# Mutations in a minibinder against a Pseudomonas DUF1652 domain-containing protein

Target, a DUF1652 domain-containing protein from Pseudomonas: MAGYGLSSLEIKALLERVFLPDLCRCISRDNDNMDLTLISAEDPSVYVRVPGISLRSLDSSRAIADLVAQVKGLLVARKEAVGLDLPRKMKK

Starting binder: HNGKEAEALESQSKYSPEIIEEINVQLKAVELSKSEKRQLRELKQLVIKYPESLMVLMAFAELYFKRNGVSEKKRKRMFRVFREAAQ

Structure prediction before any mutation:
């Protein structure tokens, strides 16, 4: 086998496992693209949504690892921007 | 096929064209700030103001990781997939 042999379903399952404990929701809207949402396990209101990820671009273990690092990095950045010591609205 | 790609792009472009232009203007203004520390603070505020803008989040993330020692080569690789998807 010359390339990475994972189906879109297998790629989705791998991504959902790799991001634990954060929740990864992968939705394939067509054969070529998926939307990925990574939701913080600590606070579900903190998340990153990345639409339009090309499934064809995920054709190697390196490409999948790069995507994982990219999405994890965006979640880290989101947490840094909004999750640290931000004023919370009073809940009554 | 093209309808599905247009739907994905529309999902990315939840903001009106007027707001997208305002975001671009504000991102350019950040580049004029005197220091990276100030730029980072300004980008953080933009992430909060425009939470659905991946463009803003990526700009903040790139500077954040630069200040945390991530090489330019690694940062370019980290965000290449998203830039291609946005095209």
């Amino acid at each position: 086998m010359a390339g990475y042999g994972l189906s879109s379903l297998e790629i989705k399952a791998l991504l959902e496992r790799v991001f634990l404990p954060d929740l990864c929701r992968c939705i394939s809207r067509d054969n070529d693209n998926m939307d990925l949402t990574l939701i913080s396990a600590e606070d579900p209101s903190v998340y990153v949504r990345v639409p339009g990820i090309s499934l064809r671009s995920l054709d190697s273990s390196r490409a999948i690892a790069d995507l994982v690092a990219q999405v994890k990095g965006l979640l880290v950045a989101r947490k840094e921007a909004v999750g640290l010591d931000l004023p919370r609205k009073m809940k009554k | 096929h093209n309808g599905k790609e247009a739907e994905a792009l529309e999902s990315q472009s939840k903001y009106s064209p007027e707001i997208i232009e305002e975001i671009n203007v504000q991102l350019k203004a950040v580049e004029l700030s005197k220091s990276e520390k100030r730029q980072l603070r300004e980008l953080k505020q933009l992430v909060i103001k425009y939470p659905e803008s991946l463009m803003v989040l990526m700009a903040f993330a790139e500077l954040y990781f630069k200040r945390n020692g991530v090489s330019e080569k690694k940062r370019k690789r980290m965000f290449r997939v998203f830039r291609e998807a946005a095209q």

All structures and changes in binding described here are predicted, not measured.

Mutant 1. Bottom line on S11E, Q12P and F60T: much poorer predicted binding. In the starting binder, the first incumbent, S11 grazes target R49, Q12 rests on target P51, and F60 in helix 4 covers target A77, E80 and A81. The mutant cannot be placed reliably. Proline may disturb helix 1, and threonine offers much less packing surface than phenylalanine.

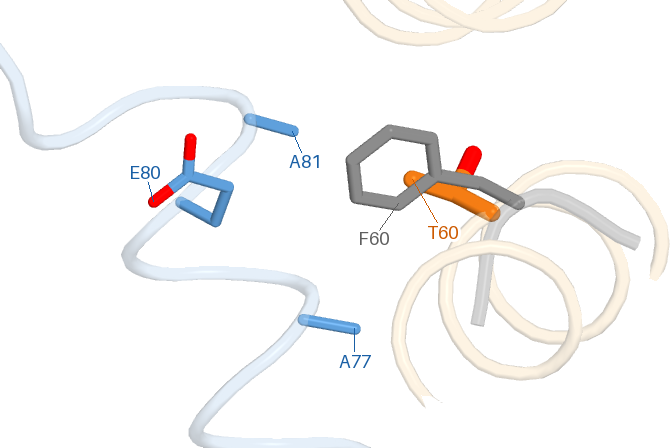
F60T overlaid on the incumbent's pose, with the old side chain gray, the new one orange and target A77, E80 and A81 blue. The close-ups each come from a single predicted structure, whose polar contacts are dashed; the text counts only contacts that most of the models share.

Mutant 2. Introduced into the binder, Q12Y, F60R and M78A give a predicted affinity that is severely compromised. No dependable complex emerges. Arginine puts a charge where F60 meets two target alanines, a plausible mismatch, although the mutant also alters the partner of target P51 and shortens M78, which skims target A69, Q70 and G73.

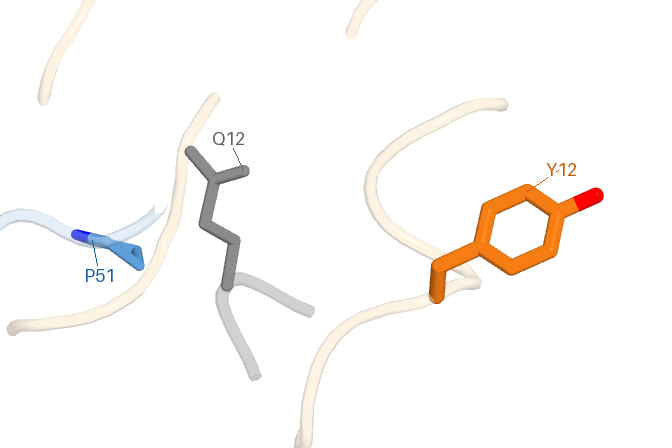
Q12Y beside target P51, overlaid on the incumbent's pose.

Mutant 3. With L57P, F79Y and F82R, the binder is predicted to hold the target far less firmly. In the incumbent, L57 nestles among target V48, L74, A77 and R78, while F82 meets target V50, Q70 and L74, and F79 makes only light contact. The mutant's placement is uncertain, but proline in helix 4 and arginine on this largely nonpolar surface are both likely liabilities.

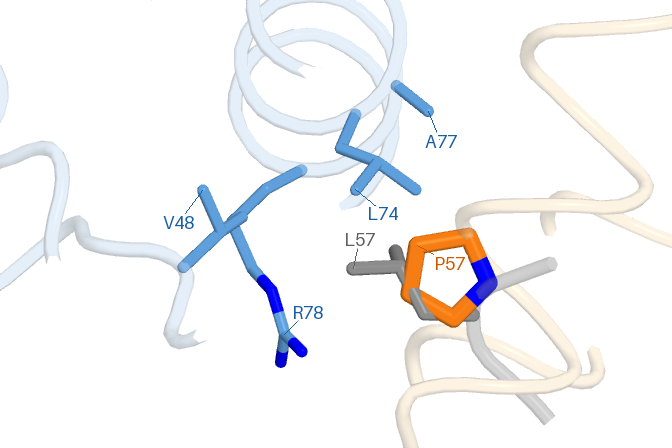
L57P with target V48, L74, A77 and R78.

Mutant 4. Bottom line on V47Y, R77K and F79L: much weaker computed binding. V47 in helix 3 sits against target A81, and R77 in helix 5 against target D66. Tyrosine may be too bulky for the valine's place, though there is no trustworthy pose to confirm it.

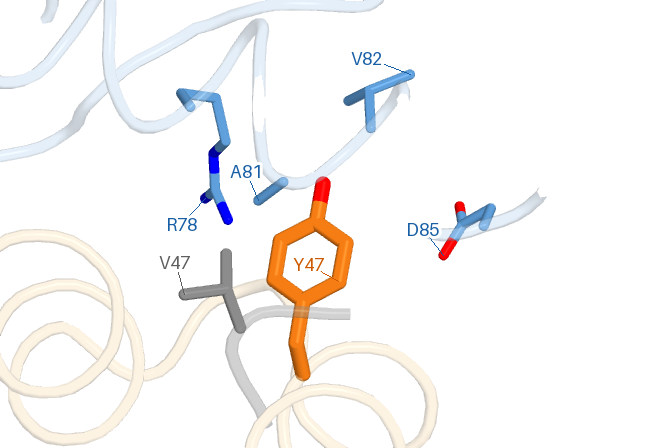
V47Y with target R78, A81, V82 and D85.

Mutant 5. Together, S11V and E52K give a modelled affinity that is sharply reduced. Binder loop residue E52 hydrogen-bonds to target Y47, whereas S11 hardly reaches the target. The mutant finds no clear binding position, perhaps because lysine reverses the charge and cannot accept that hydrogen bond.

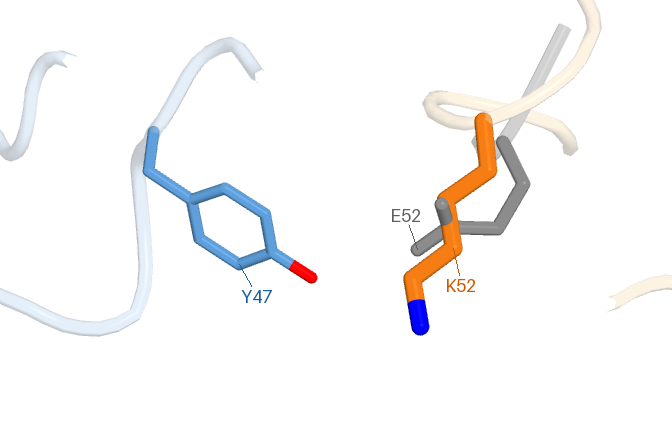
E52K beside target Y47, overlaid on the incumbent's pose.

Mutant 6. With Q12W, F60L and A61I, the binder is expected to grip far less firmly. Its A61 lies just within reach of target L74 and A77, so isoleucine could crowd that spot while leucine shrinks the neighbouring contact. Tryptophan also adds bulk beside target P51. The new contacts cannot be assigned with confidence.

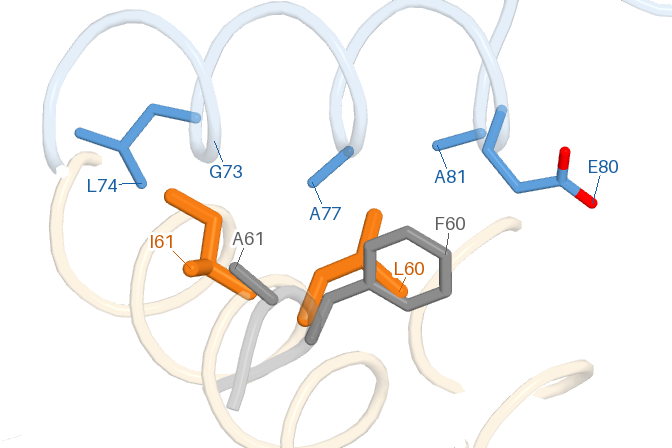
F60L and A61I near target G73, L74, A77, E80 and A81, overlaid on the incumbent's pose.

Mutant 7. Bottom line on K44E, F65V and M78E: a large loss of predicted binding. Binder K44 forms a salt bridge with target E80, and F65 lies over target G73 and V76. The mutant docks unreliably; glutamate may repel target E80, and valine may be too short to reach the glycine.

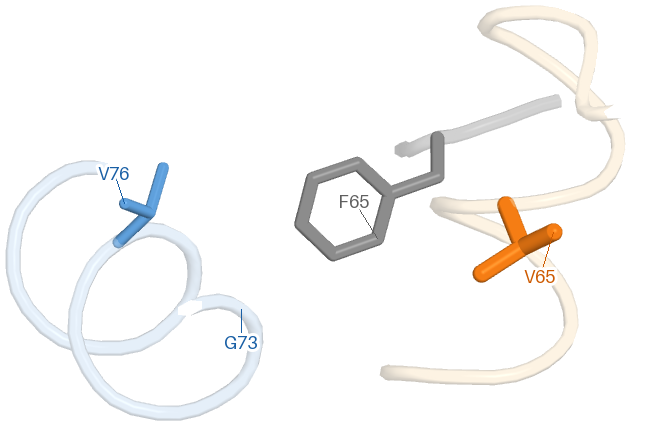
F65V near target G73 and V76, overlaid on the incumbent's pose.

Mutant 8. Introduced into the binder, Q12L and F82Y give a predicted affinity that is improved. L12 keeps the contact with target P51, and leucine plausibly suits that nonpolar ring better. Y82 retains target L74 but loses V50 and Q70, so its contacts do not explain the gain. This mutant becomes the incumbent.

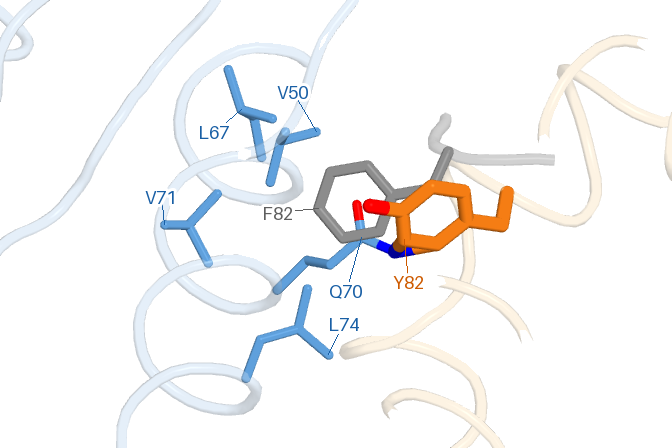
F82Y with target V50, L67, Q70, V71 and L74.

Mutant 9. With L12I, K44I and F60Y, the modelled binder holds on far less firmly. No convincing pose results. The mutations reshape the side chain on target P51, remove the charge paired with target E80 and add a hydroxyl near target A77 and A81; any could contribute.

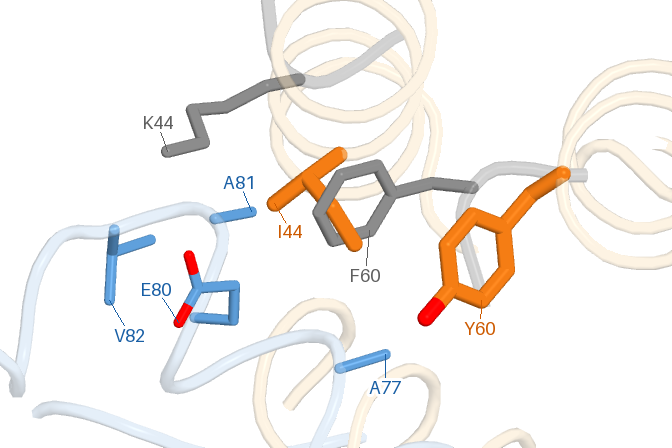
F60Y and K44I near target A77, E80, A81 and V82, overlaid on the incumbent's pose.

Mutant 10. Bottom line on V47L, F60M and F79H: much poorer expected binding. Binder V47 and F60 both touch target A81, so a longer branch and a flexible replacement for the ring may spoil a shared fit. Histidine also adds polarity near target L74. The resulting arrangement is uncertain.

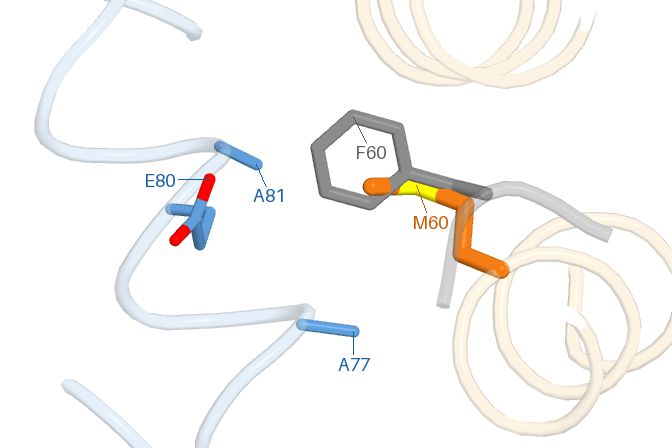
F60M with target A77, E80 and A81.

Mutant 11. Combined, V47F and Y82F give a computed affinity that is greatly diminished. The mutant has no reliable pose. Y82F, beside target L74, merely restores the starting residue, which makes a bulky ring against target A81 the likelier cause.

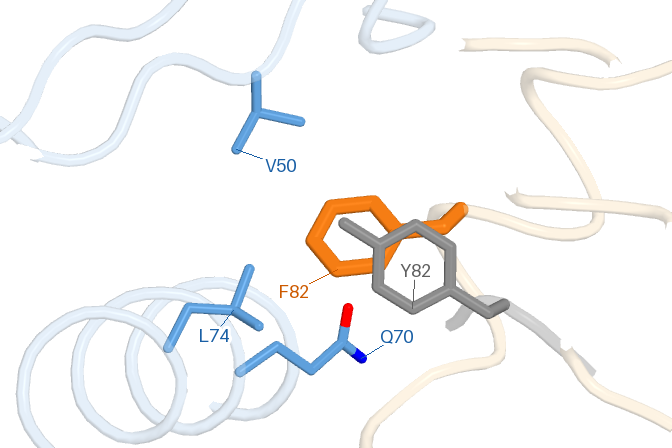
Y82F with target V50, Q70 and L74.

Mutant 12. With L9Q, I48L and R83Y, the binder is predicted to hold the target far more firmly. Positions 9 and 83 previously lack steady contacts; now Q9 hydrogen-bonds to the backbone of target P51 and Y83 lies on target G52. Position 48 goes from grazing target A81 to packing against V82.

Elsewhere, binder M58 gains target L74, R80 gains a backbone hydrogen bond to target Q70, and Y82 leaves target L74 and pairs backbone to backbone with target S54. The salt bridge from K44 to target E80 disappears. The broader interface probably outweighs the losses, though no single mutation can be credited. All three carry forward in the new incumbent.

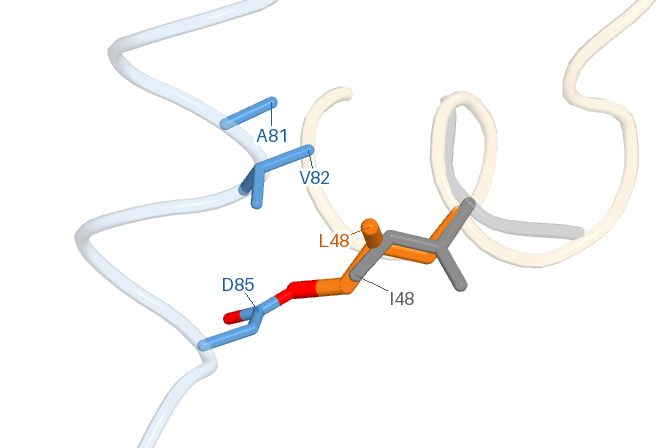
I48L with target A81, V82 and D85.

Mutant 13. Bottom line on F60L and Y83R: much weaker modelled binding. L60 keeps target A77 but not A81, and R83 loses the contact with target G52. The binder shifts, gaining some packing in helices 3 and 4 but releasing target P51 and the hydrogen bond to target Y47. One or both rings may help hold it in register.

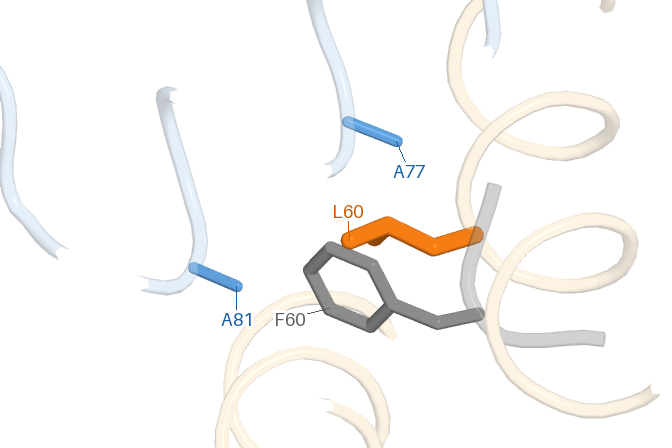
F60L with target A77 and A81.

Mutant 14. Introduced into the incumbent, E52Q and F65S give a predicted affinity that is badly compromised. No well-defined complex forms. Neutral glutamine may accept the hydrogen bond from target Y47 more weakly, and serine is probably too small and polar to cover target G73 and V76.

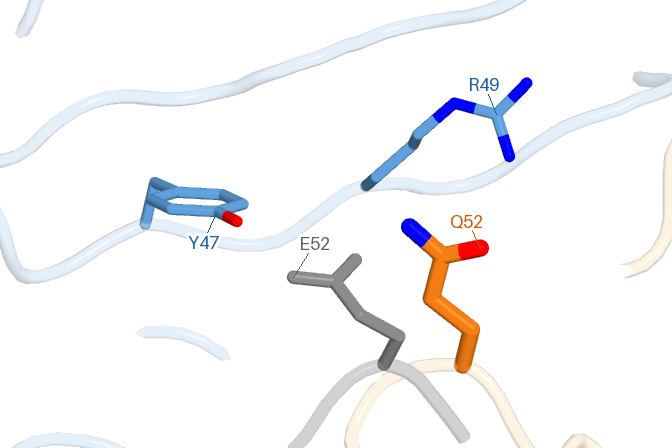
E52Q near target Y47 and R49, overlaid on the incumbent's pose.

Mutant 15. With K44R and M58L, the binder's computed hold is far looser. R44 keeps its packing on target A81 and adds a hydrogen bond to that residue's backbone, but L58 only brushes target L74. The binder moves, and despite some new packing, R80 and Y82 lose their backbone hydrogen bonds to target Q70 and S54. One added bond apparently cannot offset this disturbance.

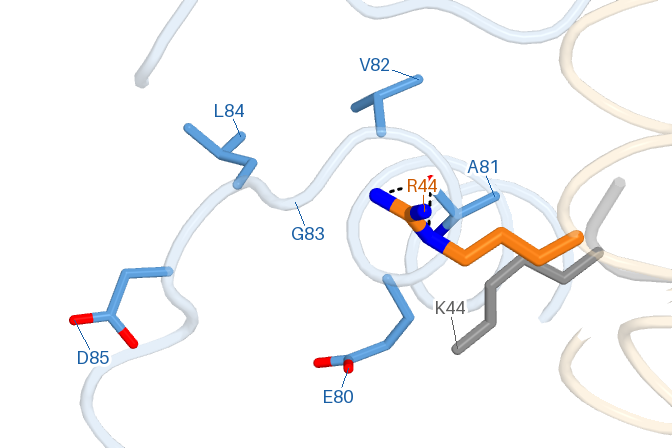
K44R with target E80, A81, V82 and the residues just beyond.

Mutant 16. Bottom line on Q9M, L48V and R77K: much poorer predicted binding. Methionine drops the hydrogen bond to target P51, the shorter valine misses target V82, and lysine loses the incumbent's salt bridge to target D66 while staying near the positive target R62. Binder K44 regains target E80, but L12, E52 and M58 lose interactions, suggesting that the damage spreads.

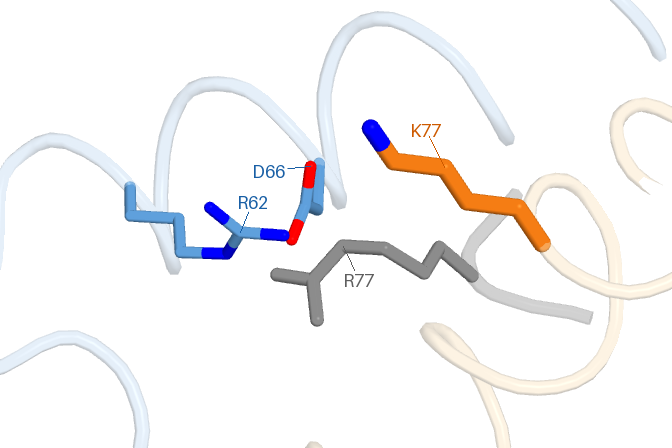
R77K with target R62 and D66.

Mutant 17. Introduced together, G3N, F79K and E84D give an expected affinity that is improved. Position 3 makes no lasting contact either way. Position 79 gives up packing on target L74 and merely grazes Q70, while D84 keeps the salt bridge to target R56 but loses target S54. These contacts do not account for the gain. The mutant becomes the incumbent.

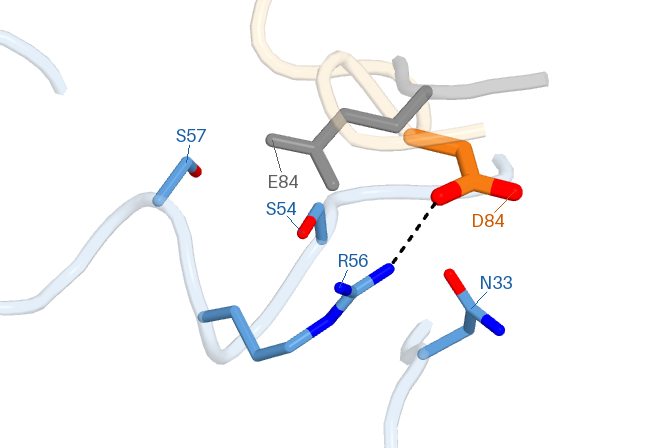
E84D with target N33, S54, R56 and S57.

Mutant 18. With P51D, Y64R and D84H, the binder is predicted to hold far less firmly. In the incumbent, binder P51 makes a backbone hydrogen bond to target R78, Y64 rests on target E80, and D84 pairs with target R56. Although two new charges look complementary, no credible pose emerges. A looser loop, the lost Y64 ring or the missing acid at 84 could be responsible.

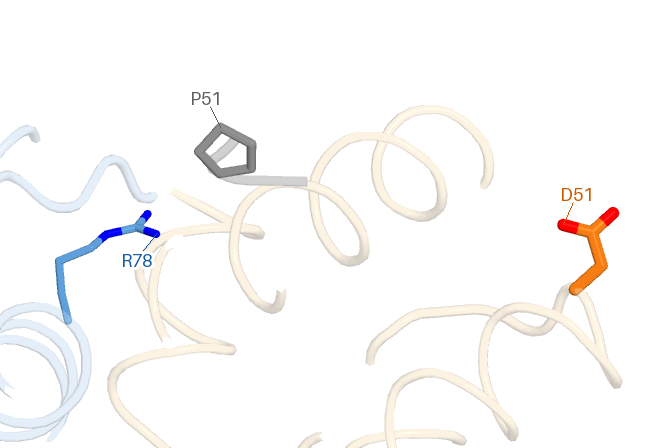
P51D beside target R78, overlaid on the incumbent's pose.

The best design overall is mutant 17, predicted to bind far better than the start. It carries G3N, L9Q, Q12L, I48L, F79K, F82Y, R83Y and E84D.

Final binder: HNNKEAEAQESLSKYSPEIIEEINVQLKAVELSKSEKRQLRELKQLVLKYPESLMVLMAFAELYFKRNGVSEKKRKRMKRVYYDAAQ

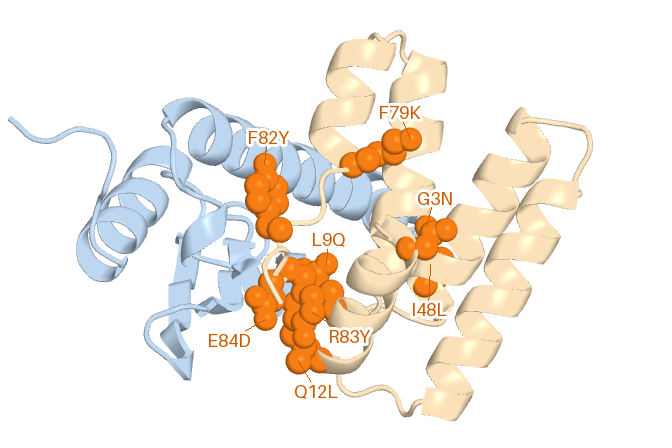
The final complex, with the target pale blue, the binder pale orange and side chains that differ from the start as orange spheres.

The predictions favor a nonpolar binder face against the target helix from G73 to V82: L57 and M58 around target L74, aromatic rings at 60, 64 and 65, a compact valine at 47 and leucine at 48. Along the target's strands, they favor binder E52 on target Y47, Q9 and L12 on target P51, L54 on target V50, and Y83 over target G52. Near the binder's C terminus, they favor backbone hydrogen bonds to target S54 and Q70, Y82 against target L58 and L67, and salt bridges from R77 to target D66 and from an acid at 84 to target R56.

Since every mutant combines mutations, these preferences are inferences. On that footing, the predictions argue against replacing binder F60, enlarging V47, shrinking F65, removing the charge of E52 or putting proline into a contacting helix.